# Mutating a minibinder against DNA-binding protein HU

Target, DNA-binding protein HU: MTRSQMIETVARKTGFTEAQVETTMDAMFDQIADCLRADEKVTIAGFGRFEMRPRKPKAYTNPKTKVSSQLESTSIPGFKASGRFKQKLEAGKKSVEETA

Starting minibinder: GSVADLYNFNFNKLSPDVDKGMEKVMDKFIETGDPEKAIDKAVELAKKMPPEKRRDAQLLALLGGTLVMMMAMMMEAMQ

Computed backbone of the complex, before any changes:
């Protein structure tokens, strides 16, 4: 499924225009990016949480001096799925009864 | 209500009605495995919201629908 196909489907089903859906998607990403730059989490009910994840710094021990140094310390964006979402994925299929 | 006002939403400060609606939309997606049925759920829930919560209804339909399609893409990529 491509980005364009996703936008078309949402627009058709919701009655919003493709431009409105695309603008919404951009606003969602912009907000997530802005929050992550500020080291803030974005919690989206039912979906999960976007947060910066620390990358383990690459530990380097100089074999001659025995001095350890941190060569690089970076943070990368990560997504933590909600527990409900994770549980359904682990069921291996979507055969749960249709109920309210 | 202008459509331009919809793009100033804050995920961390959505109303409880929108949050609960988005949870139900995700439940529908996970239950059926069909993102289009989940979008239909978002639209249905939005239509049931009272007129004074029209912005929340629009947010639920638009955000819920868009997010569930993004999750469907992510799940496809995980295979």
């Amino acid at each position: 499924m491509t980005r364009s196909q996703m936008i078309e489907t949402v627009a058709r089903k919701t009655g919003f225009t493709e431009a409105q859906v695309e603008t919404t998607m951009d606003a969602m990403f912009d907000q997530i990016a802005d929050c992550l730059r500020a080291d803030e989490k974005v919690t989206i009910a039912g979906f999960g949480r976007f947060e910066m994840r620390p990358r383990k710094p690459k530990a380097y021990t100089n074999p001659k001096t025995k001095v350890s140094s941190q060569l690089e310390s970076t943070s990368i964006p990560g997504f933590k799925a909600s527990g409900r979402f994770k549980q359904k994925l682990e069921a291996g299929k979507k055969s749960v009864e249709e109920t309210a | 209500g202008s459509v331009a006002d919809l793009y100033n939403f804050n995920f961390n400060k959505l109303s409880p009605d929108v949050d609960k609606g988005m949870e139900k939309v995700m439940d529908k997606f996970i239950e059926t495995g069909d993102p289009e049925k989940a979008i239909d759920k978002a639209v249905e829930l939005a239509k049931k919201m009272p007129p004074e919560k029209r912005r929340d209804a629009q947010l639920l339909a638009l955000l819920g629908g868009t997010l569930v399609m993004m999750m469907a893409m992510m799940m496809e990529a995980m295979q």

All structures here are predictions, and every verdict on binding was computed from them rather than measured.

1. M26Y and K28L, both in the binder's second helix, were expected to hurt binding. M26 had rested on target G46; the tyrosine kept that contact, reached target F47 and F85, and hydrogen-bonded to target S82. Position 28 made no lasting contact as either residue. The added contacts did not explain the loss, and the starting design remained the running best.

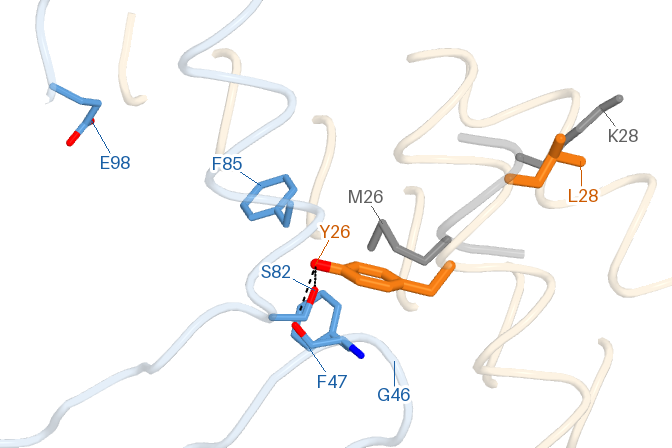
M26Y and K28L with target G46, F47, S82 and F85, old side chains in gray, new ones in orange and target residues in blue. Dashes in these pictures mark polar contacts in a single prediction; only those that persist from model to model count as bonds in the text.

2. I39M in helix 3, with T66L and L67Y in helix 4, was expected to hurt. Binder M39 still met target V10 and K13, and Y67 kept the leucine's partners, target M28, I44 and F47. Binder L66 traded target M28 for V10 and T24, while nearby binder L63 also lost M28. The two larger side chains may have disturbed the seating of helix 4.

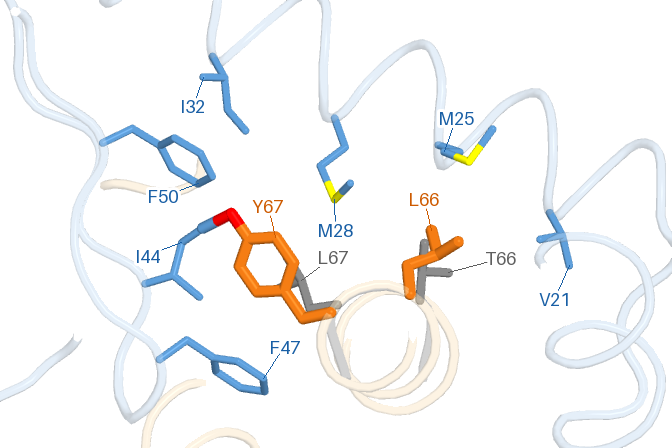
T66L and L67Y among target V21, M25, M28, I44 and F47.

3. The helix 4 mutations L62Y, L67V and M73Q were expected to hurt badly. All three original residues had made largely hydrophobic contacts: L62 with target F16, V21 and T24, L67 with target M28, I44 and F47, and M73 with target M1 and M6. The mutant could not be placed reliably on HU, so the damage could not be traced to one change.

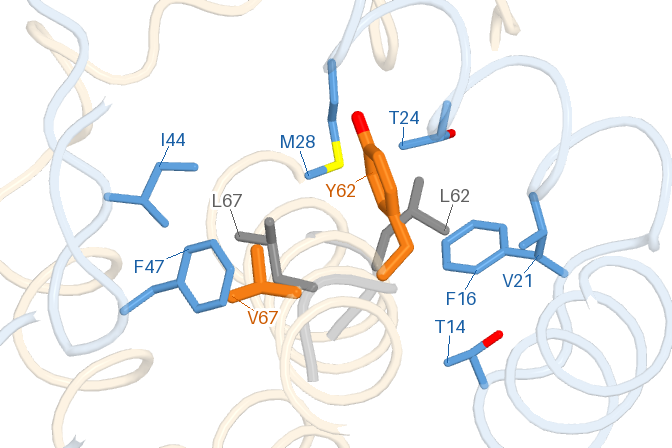
L62Y and L67V with target F16, V21, T24, M28, I44 and F47.

4. Together, Y7N, F11A and D19K were expected to hurt binding. Y7 in helix 1 had lain against target T23 and T24, F11 in the following loop against target M28, V42 and I44, and D19 in helix 2 against target A45. None of the replacements held a contact, and the binder shifted, losing the loop's backbone hydrogen bonds to target Q31. The two aromatic rings probably helped anchor this end.

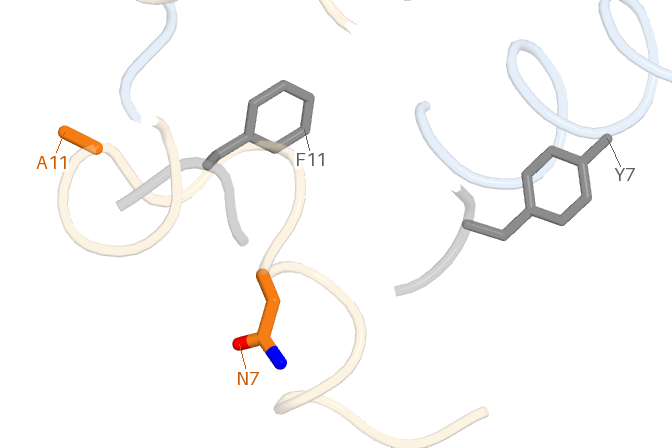
F11A and Y7N, with the old binder laid onto the new pose and no target residue near enough to draw.

5. Pairing I30V in helix 2 with L59F in helix 4 was expected to hurt. The valine kept the isoleucine's contacts with target R84 and K88 and added F85, while position 59 had no steady partner on HU before or after. The contacts offered no clear cause.

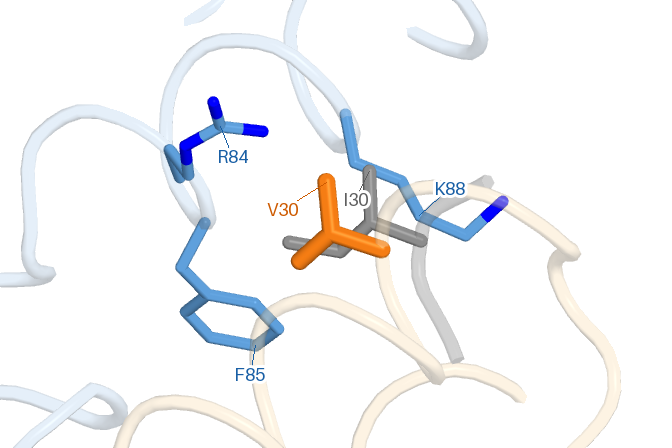
I30V beside target R84, F85 and K88.

6. I30F and E36Y were expected to make little difference, and were not kept. Binder F30 packed against target F85 instead of R84 and K88. In helix 3, Y36 lay against target T9 and K13, as the glutamate had. Either both sites tolerated a ring in this design, or the two effects cancelled.

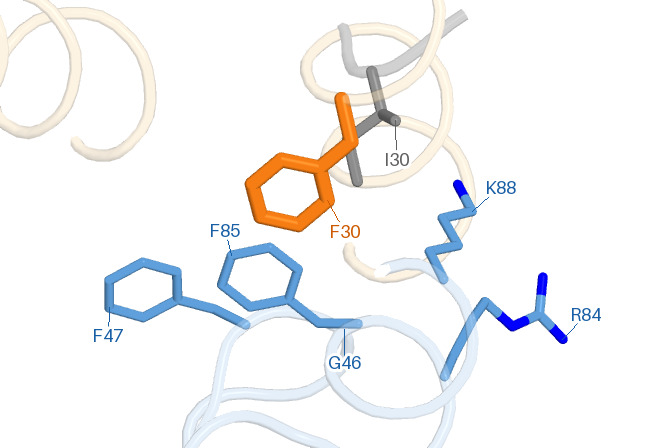
I30F with target F47, R84, F85 and K88.

7. With V43L and L62F, the expectation was severe harm to binding. V43 in helix 3 had touched target T14, next to the patch of target F16, V21 and T24 that held binder L62. No trustworthy arrangement of the complex emerged. Enlarging both side chains may have overfilled this corner, though there were no new contacts to check that against.

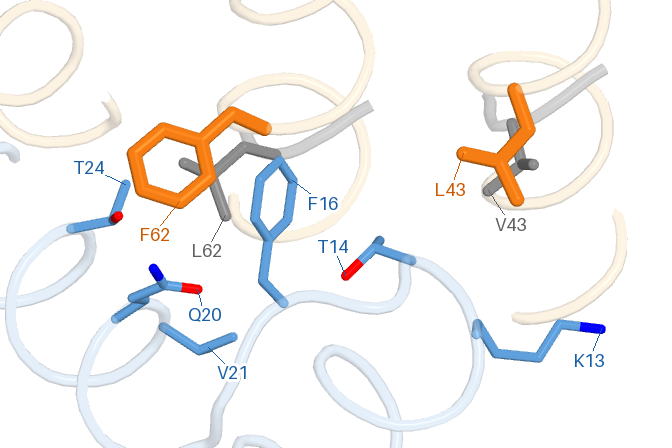
L62F and V43L near target T14, F16, V21 and T24.

8. V68P and E76V, both in helix 4, were expected to hurt. V68 had only grazed target F47, and E76 had hydrogen-bonded to the backbone of target M1; neither replacement engaged HU. Along the same helix, Q58 lost target F16 and L62 lost target V21. Proline cannot donate a helical backbone hydrogen bond, so a distorted helix was a plausible cause.

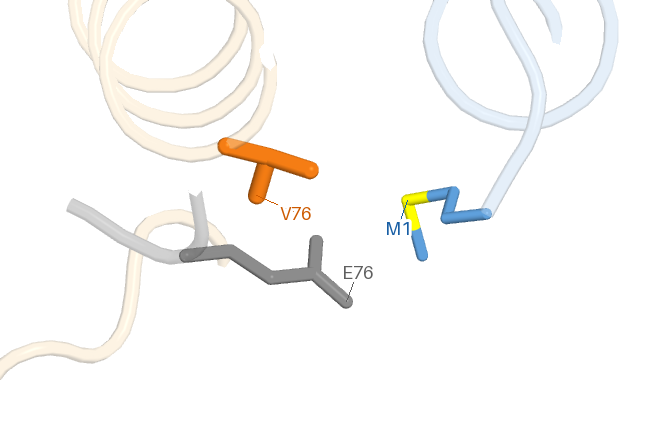
E76V beside target M1.

9. The combination of F9L, G33L and E36R was expected to hurt. Binder F9 had covered target A27 and M28 and made a backbone hydrogen bond to Q31, whereas the leucine merely brushed Q31. Its loop neighbors F11 and N12 each lost a hydrogen bond too. Binder R36 left target T9 and put a positive charge beside K13. New packing of binder L33 on target K88 and L89 evidently did not compensate.

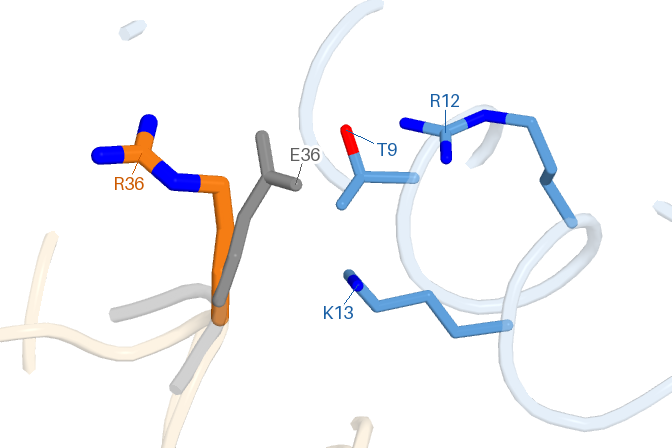
E36R with target T9, R12 and K13.

10. G65A and M71A in helix 4 were expected to help, and this design became the running best. The glycine had scarcely reached target V10, but the alanine's methyl group packed against it. A71 kept the methionine's partners, target F47 and F85, with much less bulk. Elsewhere, binder E36 gained a salt bridge to target R12, and binder I30 a backbone hydrogen bond to target K88. A steadier, better-seated helix was a reasonable inference, since alanine favors helices, but neither mutation was tested alone.

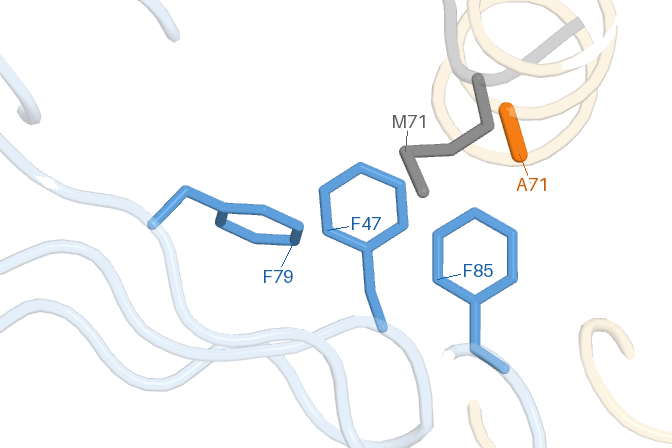
M71A with target F47, F79 and F85.

11. On that new background, N12Q, L62M and Q79K were expected to hurt. Binder N12 had hydrogen-bonded to the backbone of target K41 and T43; glutamine, one methylene longer, only skimmed that stretch. Binder M62 kept the leucine's contacts and added target Q20, and the binder's last residue, 79, stayed clear of HU. The lost hydrogen bonds were the most visible candidate.

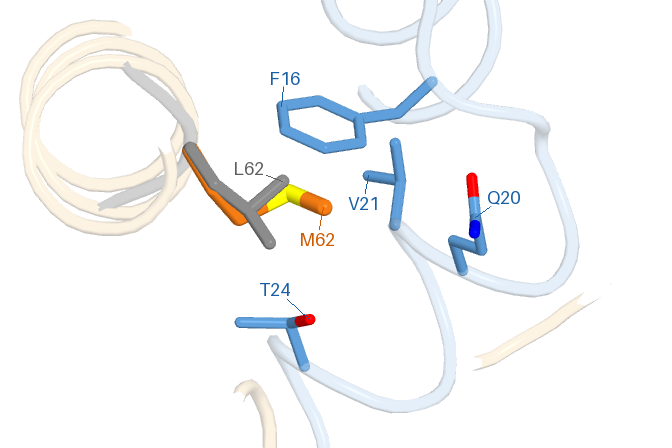
L62M against target F16, Q20, V21 and T24.

12. D27E with L62H was expected to hurt binding. In helix 2, E27 preserved the salt bridge to target R84 but no longer packed against it. Binder H62 gained target Q20 and a hydrogen bond to T24 while losing V21. A polar ring may have suited this mostly greasy patch less well than leucine did.

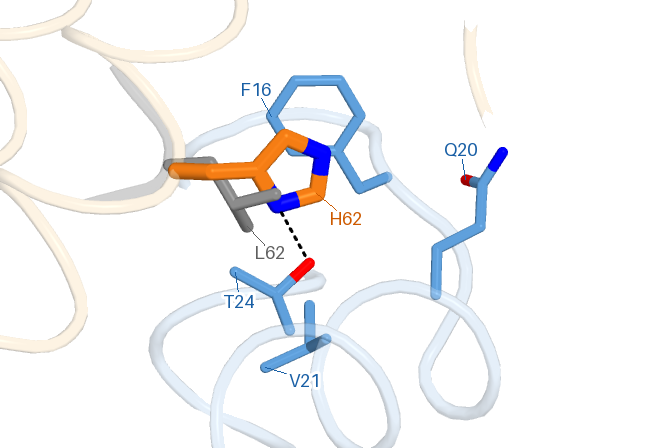
L62H against target F16, Q20, V21 and T24.

13. For M70D and Q79G, the expected effect was to hurt binding. M70 in helix 4 had packed against target F29, and the aspartate made only glancing contact with target M6, M28 and F29. Binder position 79 remained unengaged. The likeliest cost was placing a charge among hydrophobic side chains that could not replace its water.

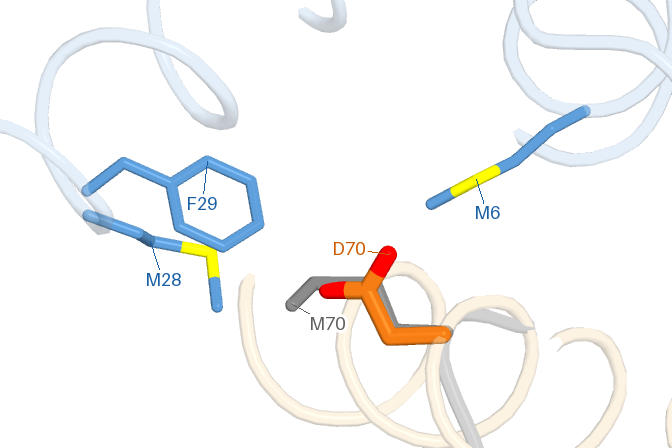
M70D among target M6, M28 and F29.

14. Y7S, N12Q and M78I were expected to hurt. Serine hardly reached target T23 and T24, where the tyrosine had rested. Binder Q12 now leaned on target C35 and V42, but again lacked the asparagine's hydrogen bonds to the backbone. At the end of helix 4, I78 kept target L89 and added G92 and K93, apparently too little to offset those losses.

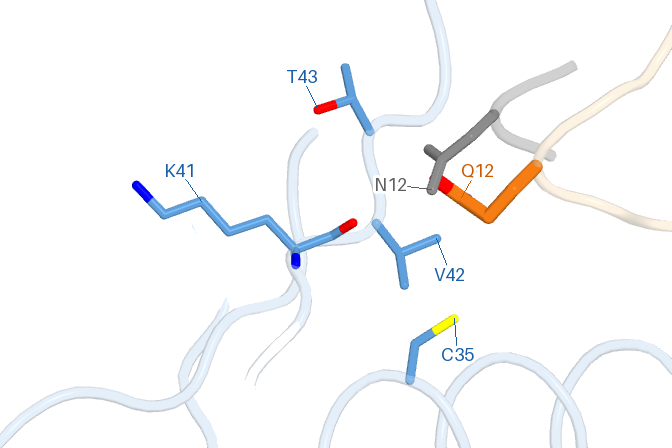
N12Q with target C35, K41, V42 and T43.

15. T66V, M75V and E76K, all in helix 4, were expected to help, and joined G65A and M71A in the running best. V66 kept the threonine's contacts with target M25 and M28, replacing a hydroxyl with a methyl at nearly the same size, which plausibly suited the two methionines. Binder V75 drew back from target K88 and L89 as binder M74 picked up L89, and K76 gave up the hydrogen bond to target M1. That bond was therefore dispensable here, though the gain could not be assigned to one mutation.

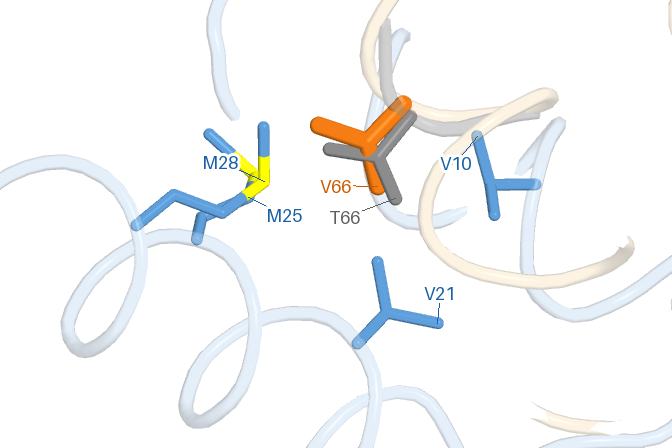
T66V with target V10, V21, M25 and M28.

16. Adding F29I, L67Y and A72K was expected to hurt greatly. Binder F29 and A72 had made no persistent contact with HU, while L67 had sat against target M28, I44 and F47. The mutant's placement was too uncertain to read. Tyrosine at 67 had now appeared in two setbacks, although the other mutations could have unsettled the binder's own fold.

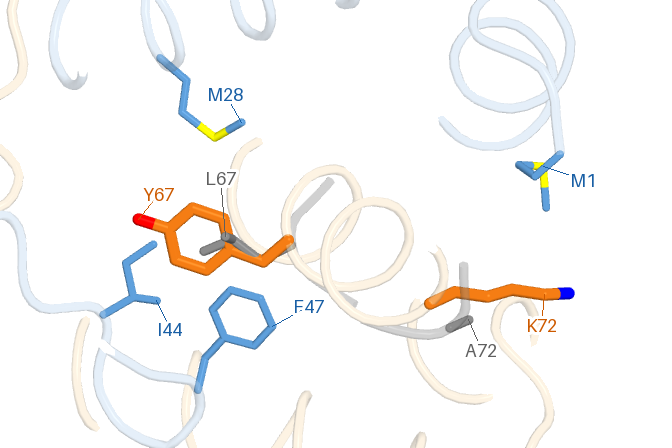
L67Y and A72K with target M1, M28, I44 and F47.

17. F9Y, F11Y and E36Y were expected to hurt by a wide margin. Both loop tyrosines kept their backbone hydrogen bonds to target Q31, but Y9 lost target A27 and M28, and Y11 lost target V42 and I44. Their hydroxyls probably fitted poorly on these nonpolar surfaces. E36Y had been part of a neutral pair in trial 6, but here it removed salt bridges to target R12 and K13 that the starting glutamate had not made.

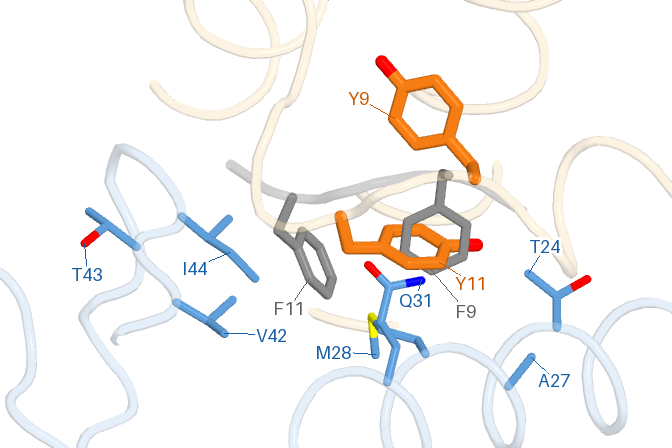
F11Y and F9Y with target A27, M28, Q31, V42 and I44.

18. The adjacent mutations A65F and V66Y were expected to hurt severely. F65 spread from target V10 onto T9 and K13. Y66 added target V10 and V21 and hydrogen-bonded to the backbone of target V21 and M25. Meanwhile binder E36, V43 and L62 lost their packing on target K13, T14 and V21, respectively, suggesting that the rings made room by displacing their neighbors.

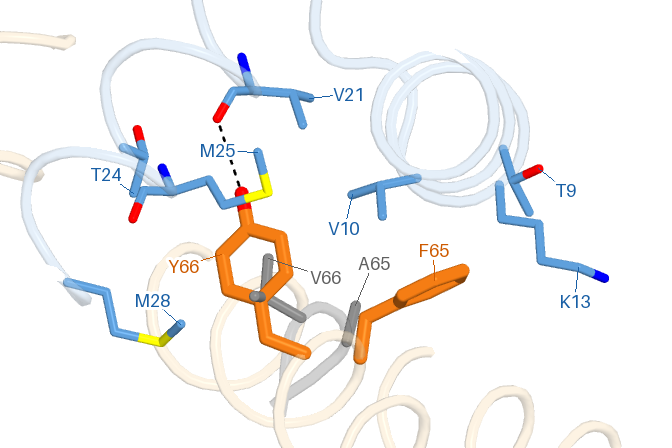
V66Y and A65F among target T9, V10, K13, V21, M25 and M28.

19. F9Y, D19G and L62M were expected to hurt binding a great deal. Y9 hydrogen-bonded to the backbone of target T24 and M28 but left A27, G19 all but lost target A45, and M62 again added target Q20. These modest shifts did not explain so large a drop, though glycine may also have loosened helix 2.

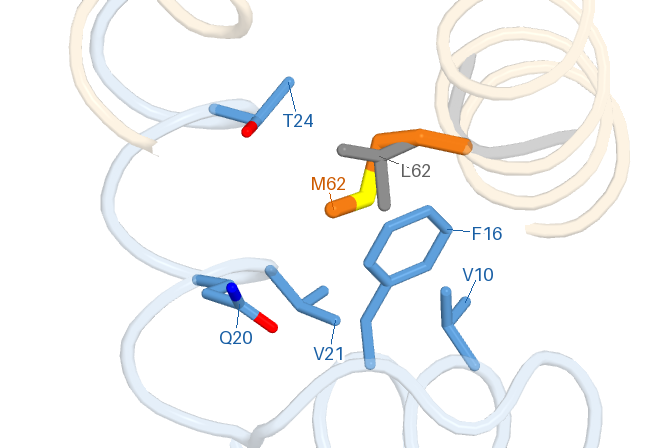
L62M with target V10, F16, Q20, V21 and T24.

The overall best was the design from trial 15, carrying G65A, T66V, M71A, M75V and E76K. It was predicted to bind far better than the start, and its interface was modelled with confidence.

Final minibinder: GSVADLYNFNFNKLSPDVDKGMEKVMDKFIETGDPEKAIDKAVELAKKMPPEKRRDAQLLALLGAVLVMMAAMMVKAMQ

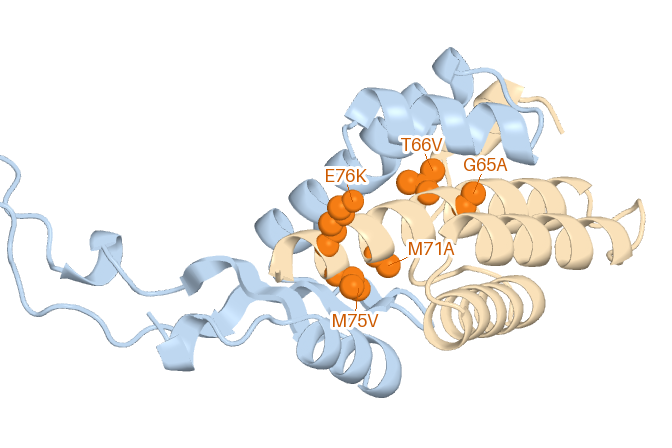
The whole final complex, with the target in pale blue, the binder in pale orange and side chains that differ from the start as orange spheres.

Against HU, the predictions favored a hydrophobic face on binder helix 4 with closely matched side chain sizes: leucine at 62 for target F16 and V21, alanine at 65 for target V10, valine at 66 for target M25 and M28, leucine at 67 for target M28, I44 and F47, and alanine at 71 for target F47 and F85. Binder methionines 69, 70, 73 and 74 completed that face.

Near the binder's N-terminus, they favored Y7 on target T23 and T24, phenylalanines at 9 and 11 around target M28, and the short amide of N12 for the backbone of target K41 and T43. At the edges, acidic binder residues met basic ones, D27 pairing with target R84, E36 with target R12 and K13, and D40 with target K13.

The predictions went against designs with rings at binder positions 62 or 65 to 67, a charge at 70, a proline inside helix 4, or replacements for Y7, F9, F11 or N12. Because mutations always came in groups, each of these preferences remained an inference. Overall, a close fit that preserved the existing anchors was favored over extra contacts won by bulk.